# Mutating a helical minibinder against a Tetrabaena socialis DM2 domain

A loop tyrosine is the landmark of this site on the DM2 domain-containing protein from Tetrabaena socialis. Two loop phenylalanines and several basic side chains keep it company.

Target sequence: MRRSIWEQDTQCAISDQLADFLHISRGTRISRVAVTRLINEYIKARNLRDPQDRYKILPDKGLADLFGATTGVTFFNYQKFLTAHFLSRPTIFQSRTVDR

Starting binder: SIDELIKLLSESARKKIKKFVKEGVSDAEFDEIEFQVNDEFYALAEKAKGNEEARERLEKIQSKLLKKLNKIFQEQLAAQ

Structure prediction before any mutation:
């Protein structure tokens, strides 16, 4: 069975902040699942798990800026803090669009 | 039970978890199981977009599963 980080679901536009954090070109489209894998690799590489509770995340400055949070971040819930970085449409235009 | 908690996971993940429970795995293999479980539950939660009750249930299942697996892992390490 073959897997790749890029086989996952629909490719999405992402914020410039997320693209910069991941060290990929701004404007790159990427799936939510692929981003989660990259964030998990970051957490692993930087040893950001709490040594007393491996499912509690202790964000470093970069990750905390990305999440907009420094506490209450867990292995199970951190995806909530990434949602704002996935841009299904330009937010500015969508705030004025009537249902069609 | 673990069997109920892993029902939503891929066959690949279920096989790895069953092997882990029976035989144990290395630290690196356990990390891979944890990240694969996290990735798969996140993908399921994204498919449940717009259904917050389902997303919350998936998060609870994921948390319960991973805490159970970690307890087994720590017990296996202590037995070595």

The 80-residue binder uses helices 3 and 4 to meet that tyrosine, Y55, along with the target's F75, F76 and a helical face running from R32 to K44. All structures and binding effects here are computed, and none has been tested experimentally. Mutations are always in the binder, and each round is compared with the best design so far.

## Round 1: S63F and N70Y

On helix 4, S63 rests against the target's F76, and N70 against its R54 and Y55. For this variant, the interface is predicted to bind far worse. No reliable pose emerges, so crowding by either new ring is only a guess. Both mutations are dropped.

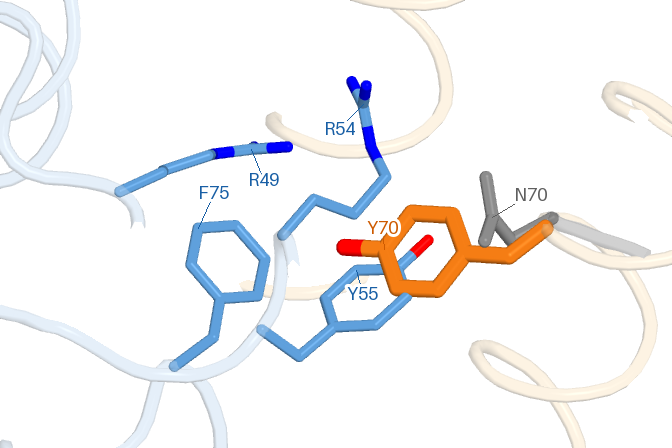
N70Y, laid onto the earlier pose near target R49, R54, Y55 and F75, with the old side chain gray, the new one orange and target residues blue. Here and below, any dashes link polar atoms that lie close in one sampled model; a bond that most other predictions lack is treated as absent in the text.

## Round 2: D27E and L77K

Neither D27 on helix 3 nor L77 on helix 4 makes steady contact with the target. When the pair is introduced, predicted binding improves, and both are kept.

The new side chains stay out of contact too. The pose shifts, bringing binder F35 against target I43 and binder E40 against target W6. A hydrogen bond to the target's F75 backbone passes from binder N38 to Y42. Any benefit seems indirect.

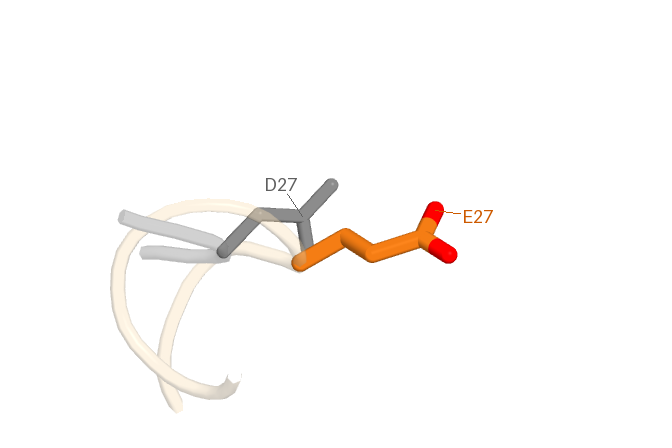
D27E, with no target residue close enough to draw.

## Round 3: K67Y

K67, on helix 4, lies against target Y55. In the K67Y variant, the binder's modelled hold is stronger, so the tyrosine stays.

It hydrogen-bonds to target D53 and packs against D53, Y55 and F76. A broad ring with a polar tip plausibly suits this mix of aromatic and acidic neighbors. The pose also moves: binder E32 trades target K44 for R37, and binder F35 settles onto target V33 and T36.

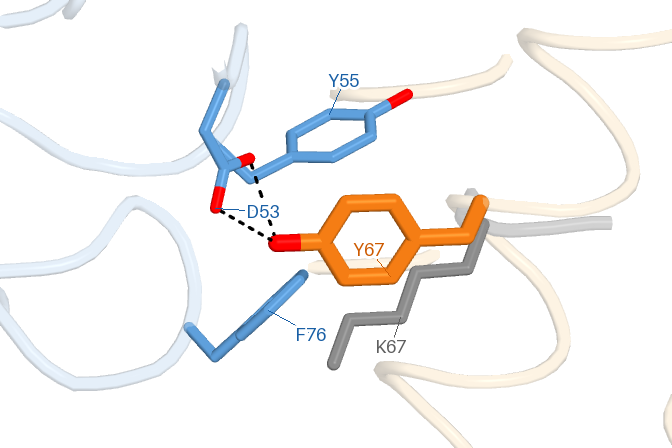
K67Y beside target D53, Y55 and F76.

## Round 4: Y67I

Y67 spans the target's D53, Y55 and F76. Y67I is a large predicted loss for binding and is discarded.

Isoleucine only grazes Y55, and the pose shifts. Being hydrophobic is evidently not enough here; tyrosine's reach, ring and hydroxyl probably work together.

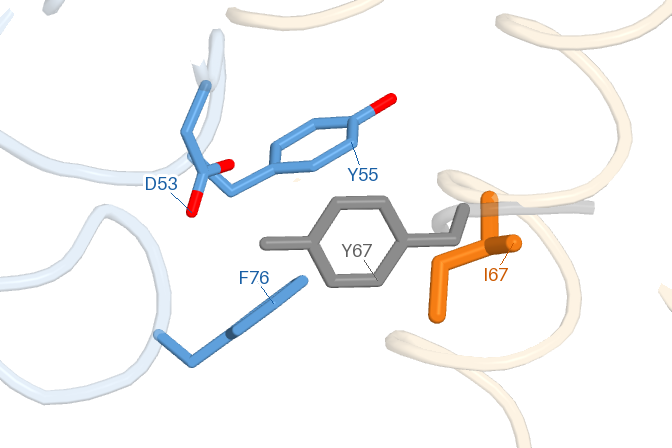
Y67I beside target D53, Y55 and F76.

## Round 5: A43I and S63K

A43 on helix 3 touches target W6, while S63 sits against target F76. For the double variant, the interface is expected to bind better, and both mutations carry forward.

I43 just brushes target E7 and R32, and K63 still packs on F76. Lysine's long stem may cover that ring better than serine does, but the contacts do not show which mutation helps.

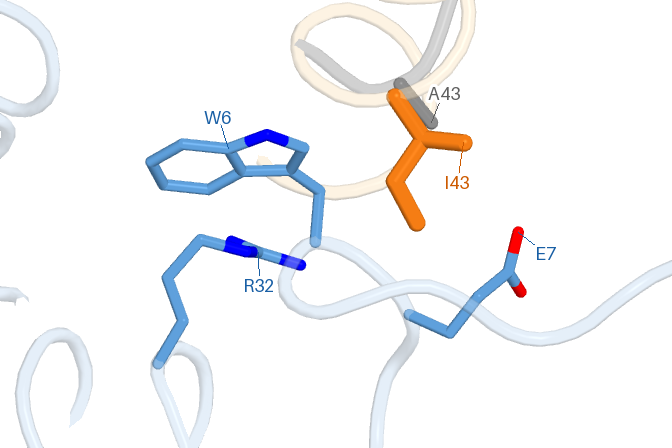
A43I near target W6, E7 and R32.

## Round 6: N38L, D39M, L66M and K71G

At this stage N38 packs on target F75 and hydrogen-bonds to its backbone, and D39 forms a salt bridge with target R32. L66 touches target Y55, F75 and F76, while K71 has no steady partner. With all four mutations introduced, computed binding improves, and the set is kept.

L38 packs on F75 and F76, and M39 on target I5 and T36. M66 retains the backbone hydrogen bond to Y55 and the packing on Y55 and F76; G71 stays out of contact. Binder Y42 gains a hydrogen bond to R32. Nonpolar packing may outweigh the lost polar bonds, though no single mutation can take the credit.

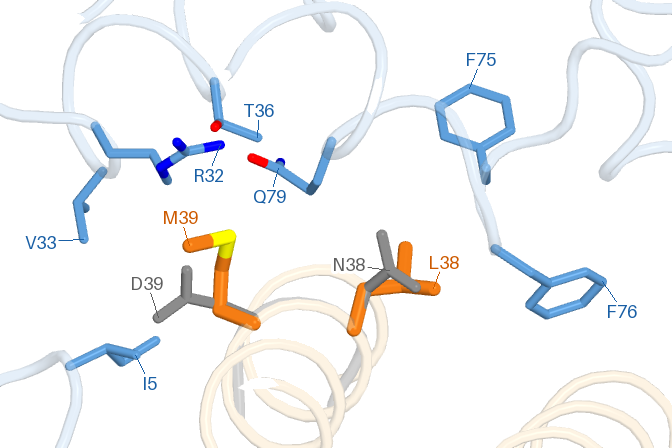
D39M and N38L among target I5, R32, V33, T36, F75, F76 and Q79.

## Round 7: M39D and M66L

These reversions replace M39, which touches target I5 and T36, and M66, which touches target Y55 and F76. The binder's predicted hold is weaker, so both methionines stay.

L66 keeps the same partners. D39 recovers its salt bridge with target R32, but the pose shifts and binder Y42 loses its hydrogen bond to that arginine. The larger contact change points toward position 39, without isolating it.

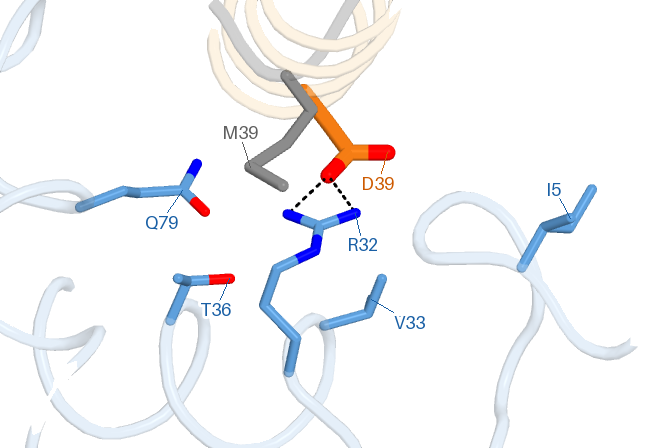
M39D near target I5, R32, V33, T36 and Q79.

## Round 8: M66G

M66 packs against target Y55 and F76. M66G is a predicted loss for binding and is not kept.

The backbone hydrogen bond to Y55 survives, but the packing disappears, and binder L38 loses F76 too. Side-chain bulk seems to matter here, and glycine may also loosen the helix.

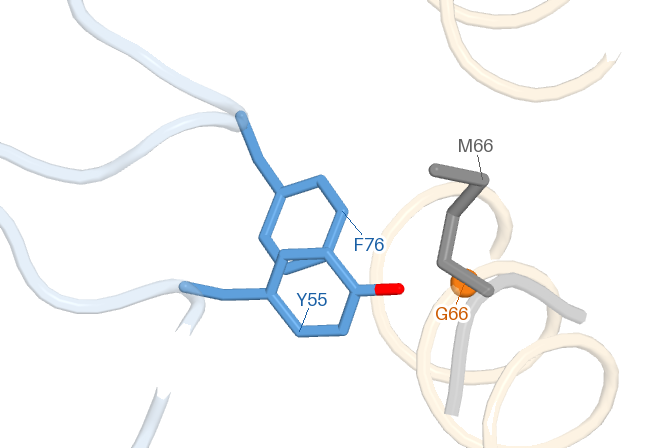
M66G beside target Y55 and F76.

## Round 9: S12K, E32Y, E34D and Y42P

S12 on helix 2 has no steady target contact. E32 pairs with target R37, E34 engages target R54 and Y55, and Y42 meets target R32 and Q79. For this variant, the modelled interface binds far worse, and all four are dropped.

K12 and Y32 find no steady partner, whereas D34 keeps the old contacts and adds a salt bridge to target R49. P42 retains only Q79. In the shifted pose, binder F35 and L38 lose packing. Proline in a helix and the missing R37 salt bridge are both reasonable suspects.

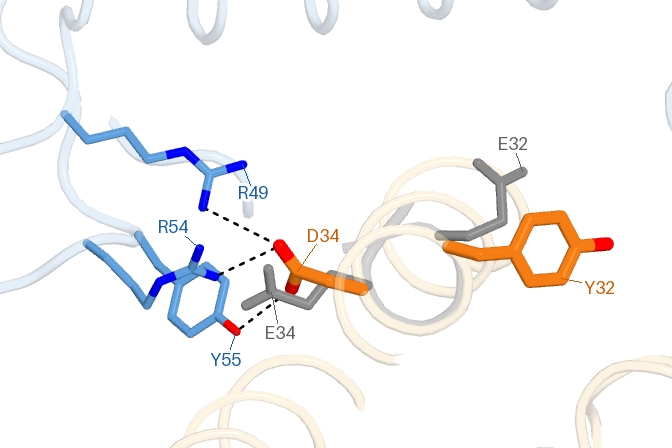
E34D and E32Y near target R49, R54 and Y55, with the old binder laid onto the new pose.

## Round 10: D31S and E34M

D31 forms salt bridges with target K44 and R54. E34 also pairs with R54 and hydrogen-bonds to target Y55. When both are replaced, predicted binding declines sharply, so the acids stay.

S31 has no steady contact, and M34 scarcely reaches Y55. Binder L38 and Y67 also lose some packing. This basic patch likely needs negative charge opposite it, though the two acids' shares are unresolved.

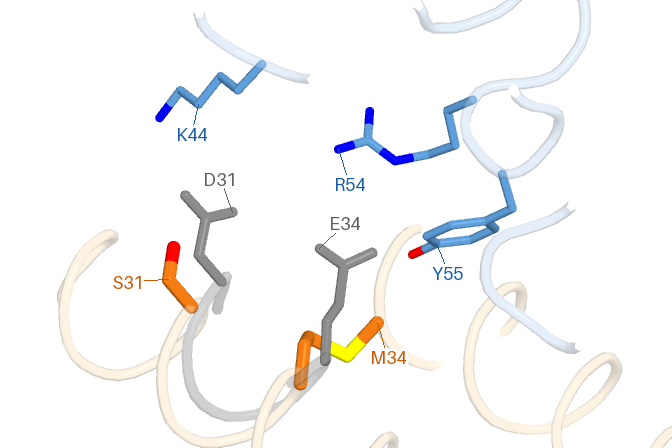
E34M and D31S facing target K44, R54 and Y55.

## Round 11: L38F

L38 lies against target F75 and F76. In the L38F variant, the computed hold is essentially unchanged, and leucine is retained.

The ring also reaches target Y55, while binder M39 swaps target I5 for W6. There seems to be room for an aromatic, but little reward.

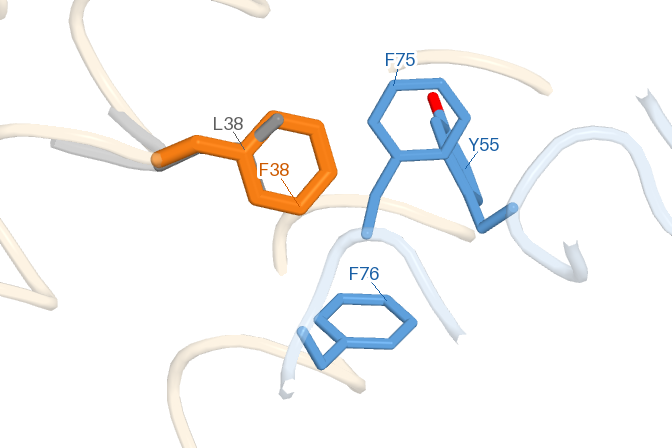
L38F among target Y55, F75 and F76.

## Round 12: K16Y and K63W

K16 on helix 2 has no steady partner, and K63 packs on target F76. The pair is a predicted loss for binding and is dropped.

Y16 skims target R2, and W63 still touches only F76. The contacts do not explain the decline. Both variants with an aromatic at 63 fare worse in the predictions, but each carries a second mutation.

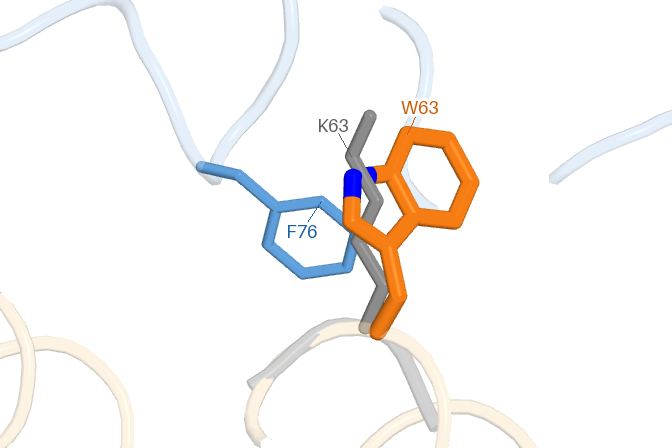
K63W beside target F76.

## Round 13: A28D and Q62R

A28 on helix 3 makes no steady contact, while Q62 on helix 4 touches target F76. For this variant, the interface is predicted to bind about the same, and neither mutation is kept.

D28 forms a salt bridge with target K44, R62 adds a hydrogen bond to the F76 backbone, and binder E34 picks up target R49. The cost of stripping water from these groups may cancel the new bonds.

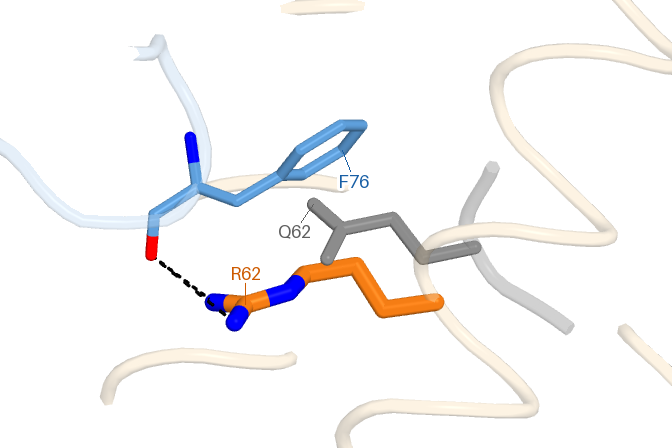
Q62R beside target F76.

## Round 14: I43M

I43 now packs on target I5. When I43M is introduced, predicted binding holds steady, so isoleucine remains.

Methionine also touches I5. Binder F35 and M39 pick up target W6, with M39 leaving I5. Either nonpolar side chain seems adequate here.

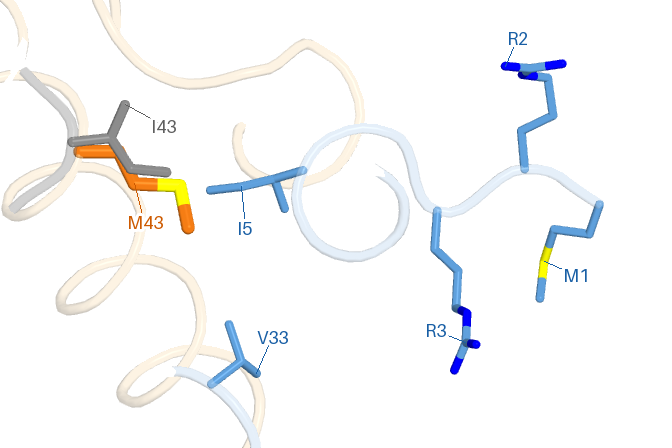
I43M near target M1, R2, R3, I5 and V33.

## Round 15: F30M and M39V

F30 on helix 3 grazes target R54, and M39 packs on target I5 and T36. In this variant, the modelled hold is weaker, and both mutations are dropped.

M30 only brushes target Y55, while V39 meets target W6 and V33 instead. The pose shifts, and binder L38 trades target F76 for Y78. Valine may be too short to replace methionine, although F30M could contribute.

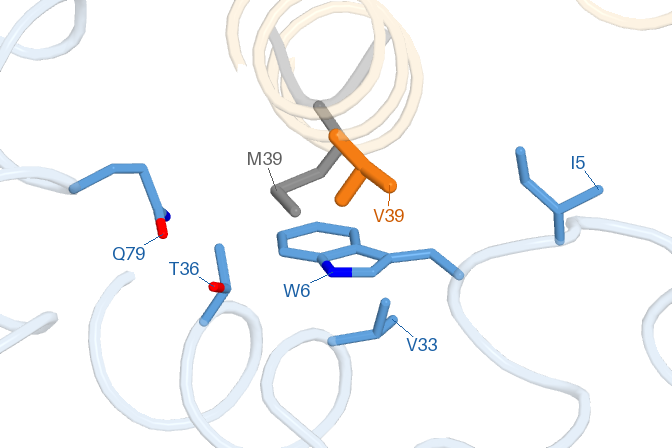
M39V among target I5, W6, V33, T36 and Q79.

## Round 16: F35Y

F35 on helix 3 nestles against target I5, V33, T36 and R37. F35Y is a predicted loss for binding and is not kept.

Tyrosine hydrogen-bonds to the V33 backbone but gives up packing on I5 and V33. The pose shifts, and binder M39 loses I5 too. Accommodating the hydroxyl probably disturbs a snug nonpolar fit.

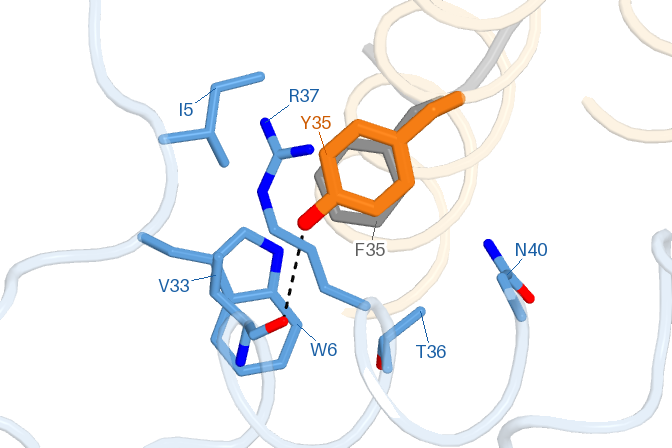
F35Y among target I5, W6, V33, T36, R37 and N40.

## What this target wants

The best design overall comes from round 6 and is predicted to bind far better than the start, with a confidently modelled interface. It carries D27E, N38L, D39M, A43I, S63K, L66M, K67Y, K71G and L77K.

Final binder: SIDELIKLLSESARKKIKKFVKEGVSEAEFDEIEFQVLMEFYILAEKAKGNEEARERLEKIQKKLMYKLNGIFQEQKAAQ

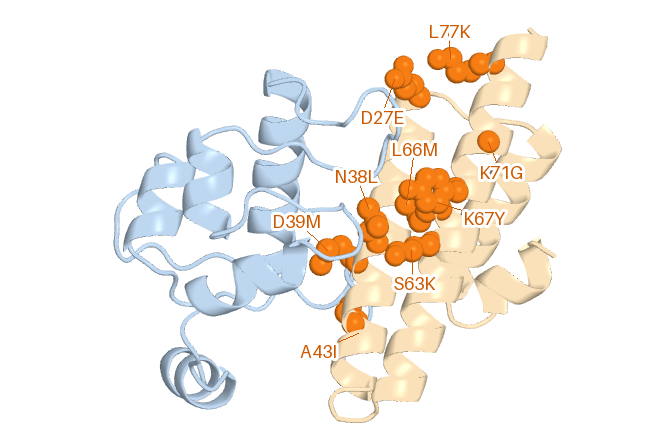
The final complex, with the target pale blue, the binder pale orange and side chains that differ from the start as orange spheres.

Against the target's Y55, F75 and F76, the predictions favor leucine or phenylalanine at binder position 38, a substantial nonpolar side chain such as methionine at 66, and tyrosine at 67, which also reaches target D53. Around target I5, V33 and T36, they favor phenylalanine at 35, probably methionine at 39, and isoleucine or methionine at 43.

On evidence from combined mutations, they also favor keeping acids at binder positions 31, 32 and 34 opposite target K44, R37 and R54, and binder Y42 against target R32.

They disfavor isoleucine at 67, glycine at 66 and tyrosine at 35, and less certainly proline at 42 and aromatics at 63 or 70. Extra salt bridges or hydrogen bonds do not guarantee a predicted gain, especially when they displace nonpolar packing.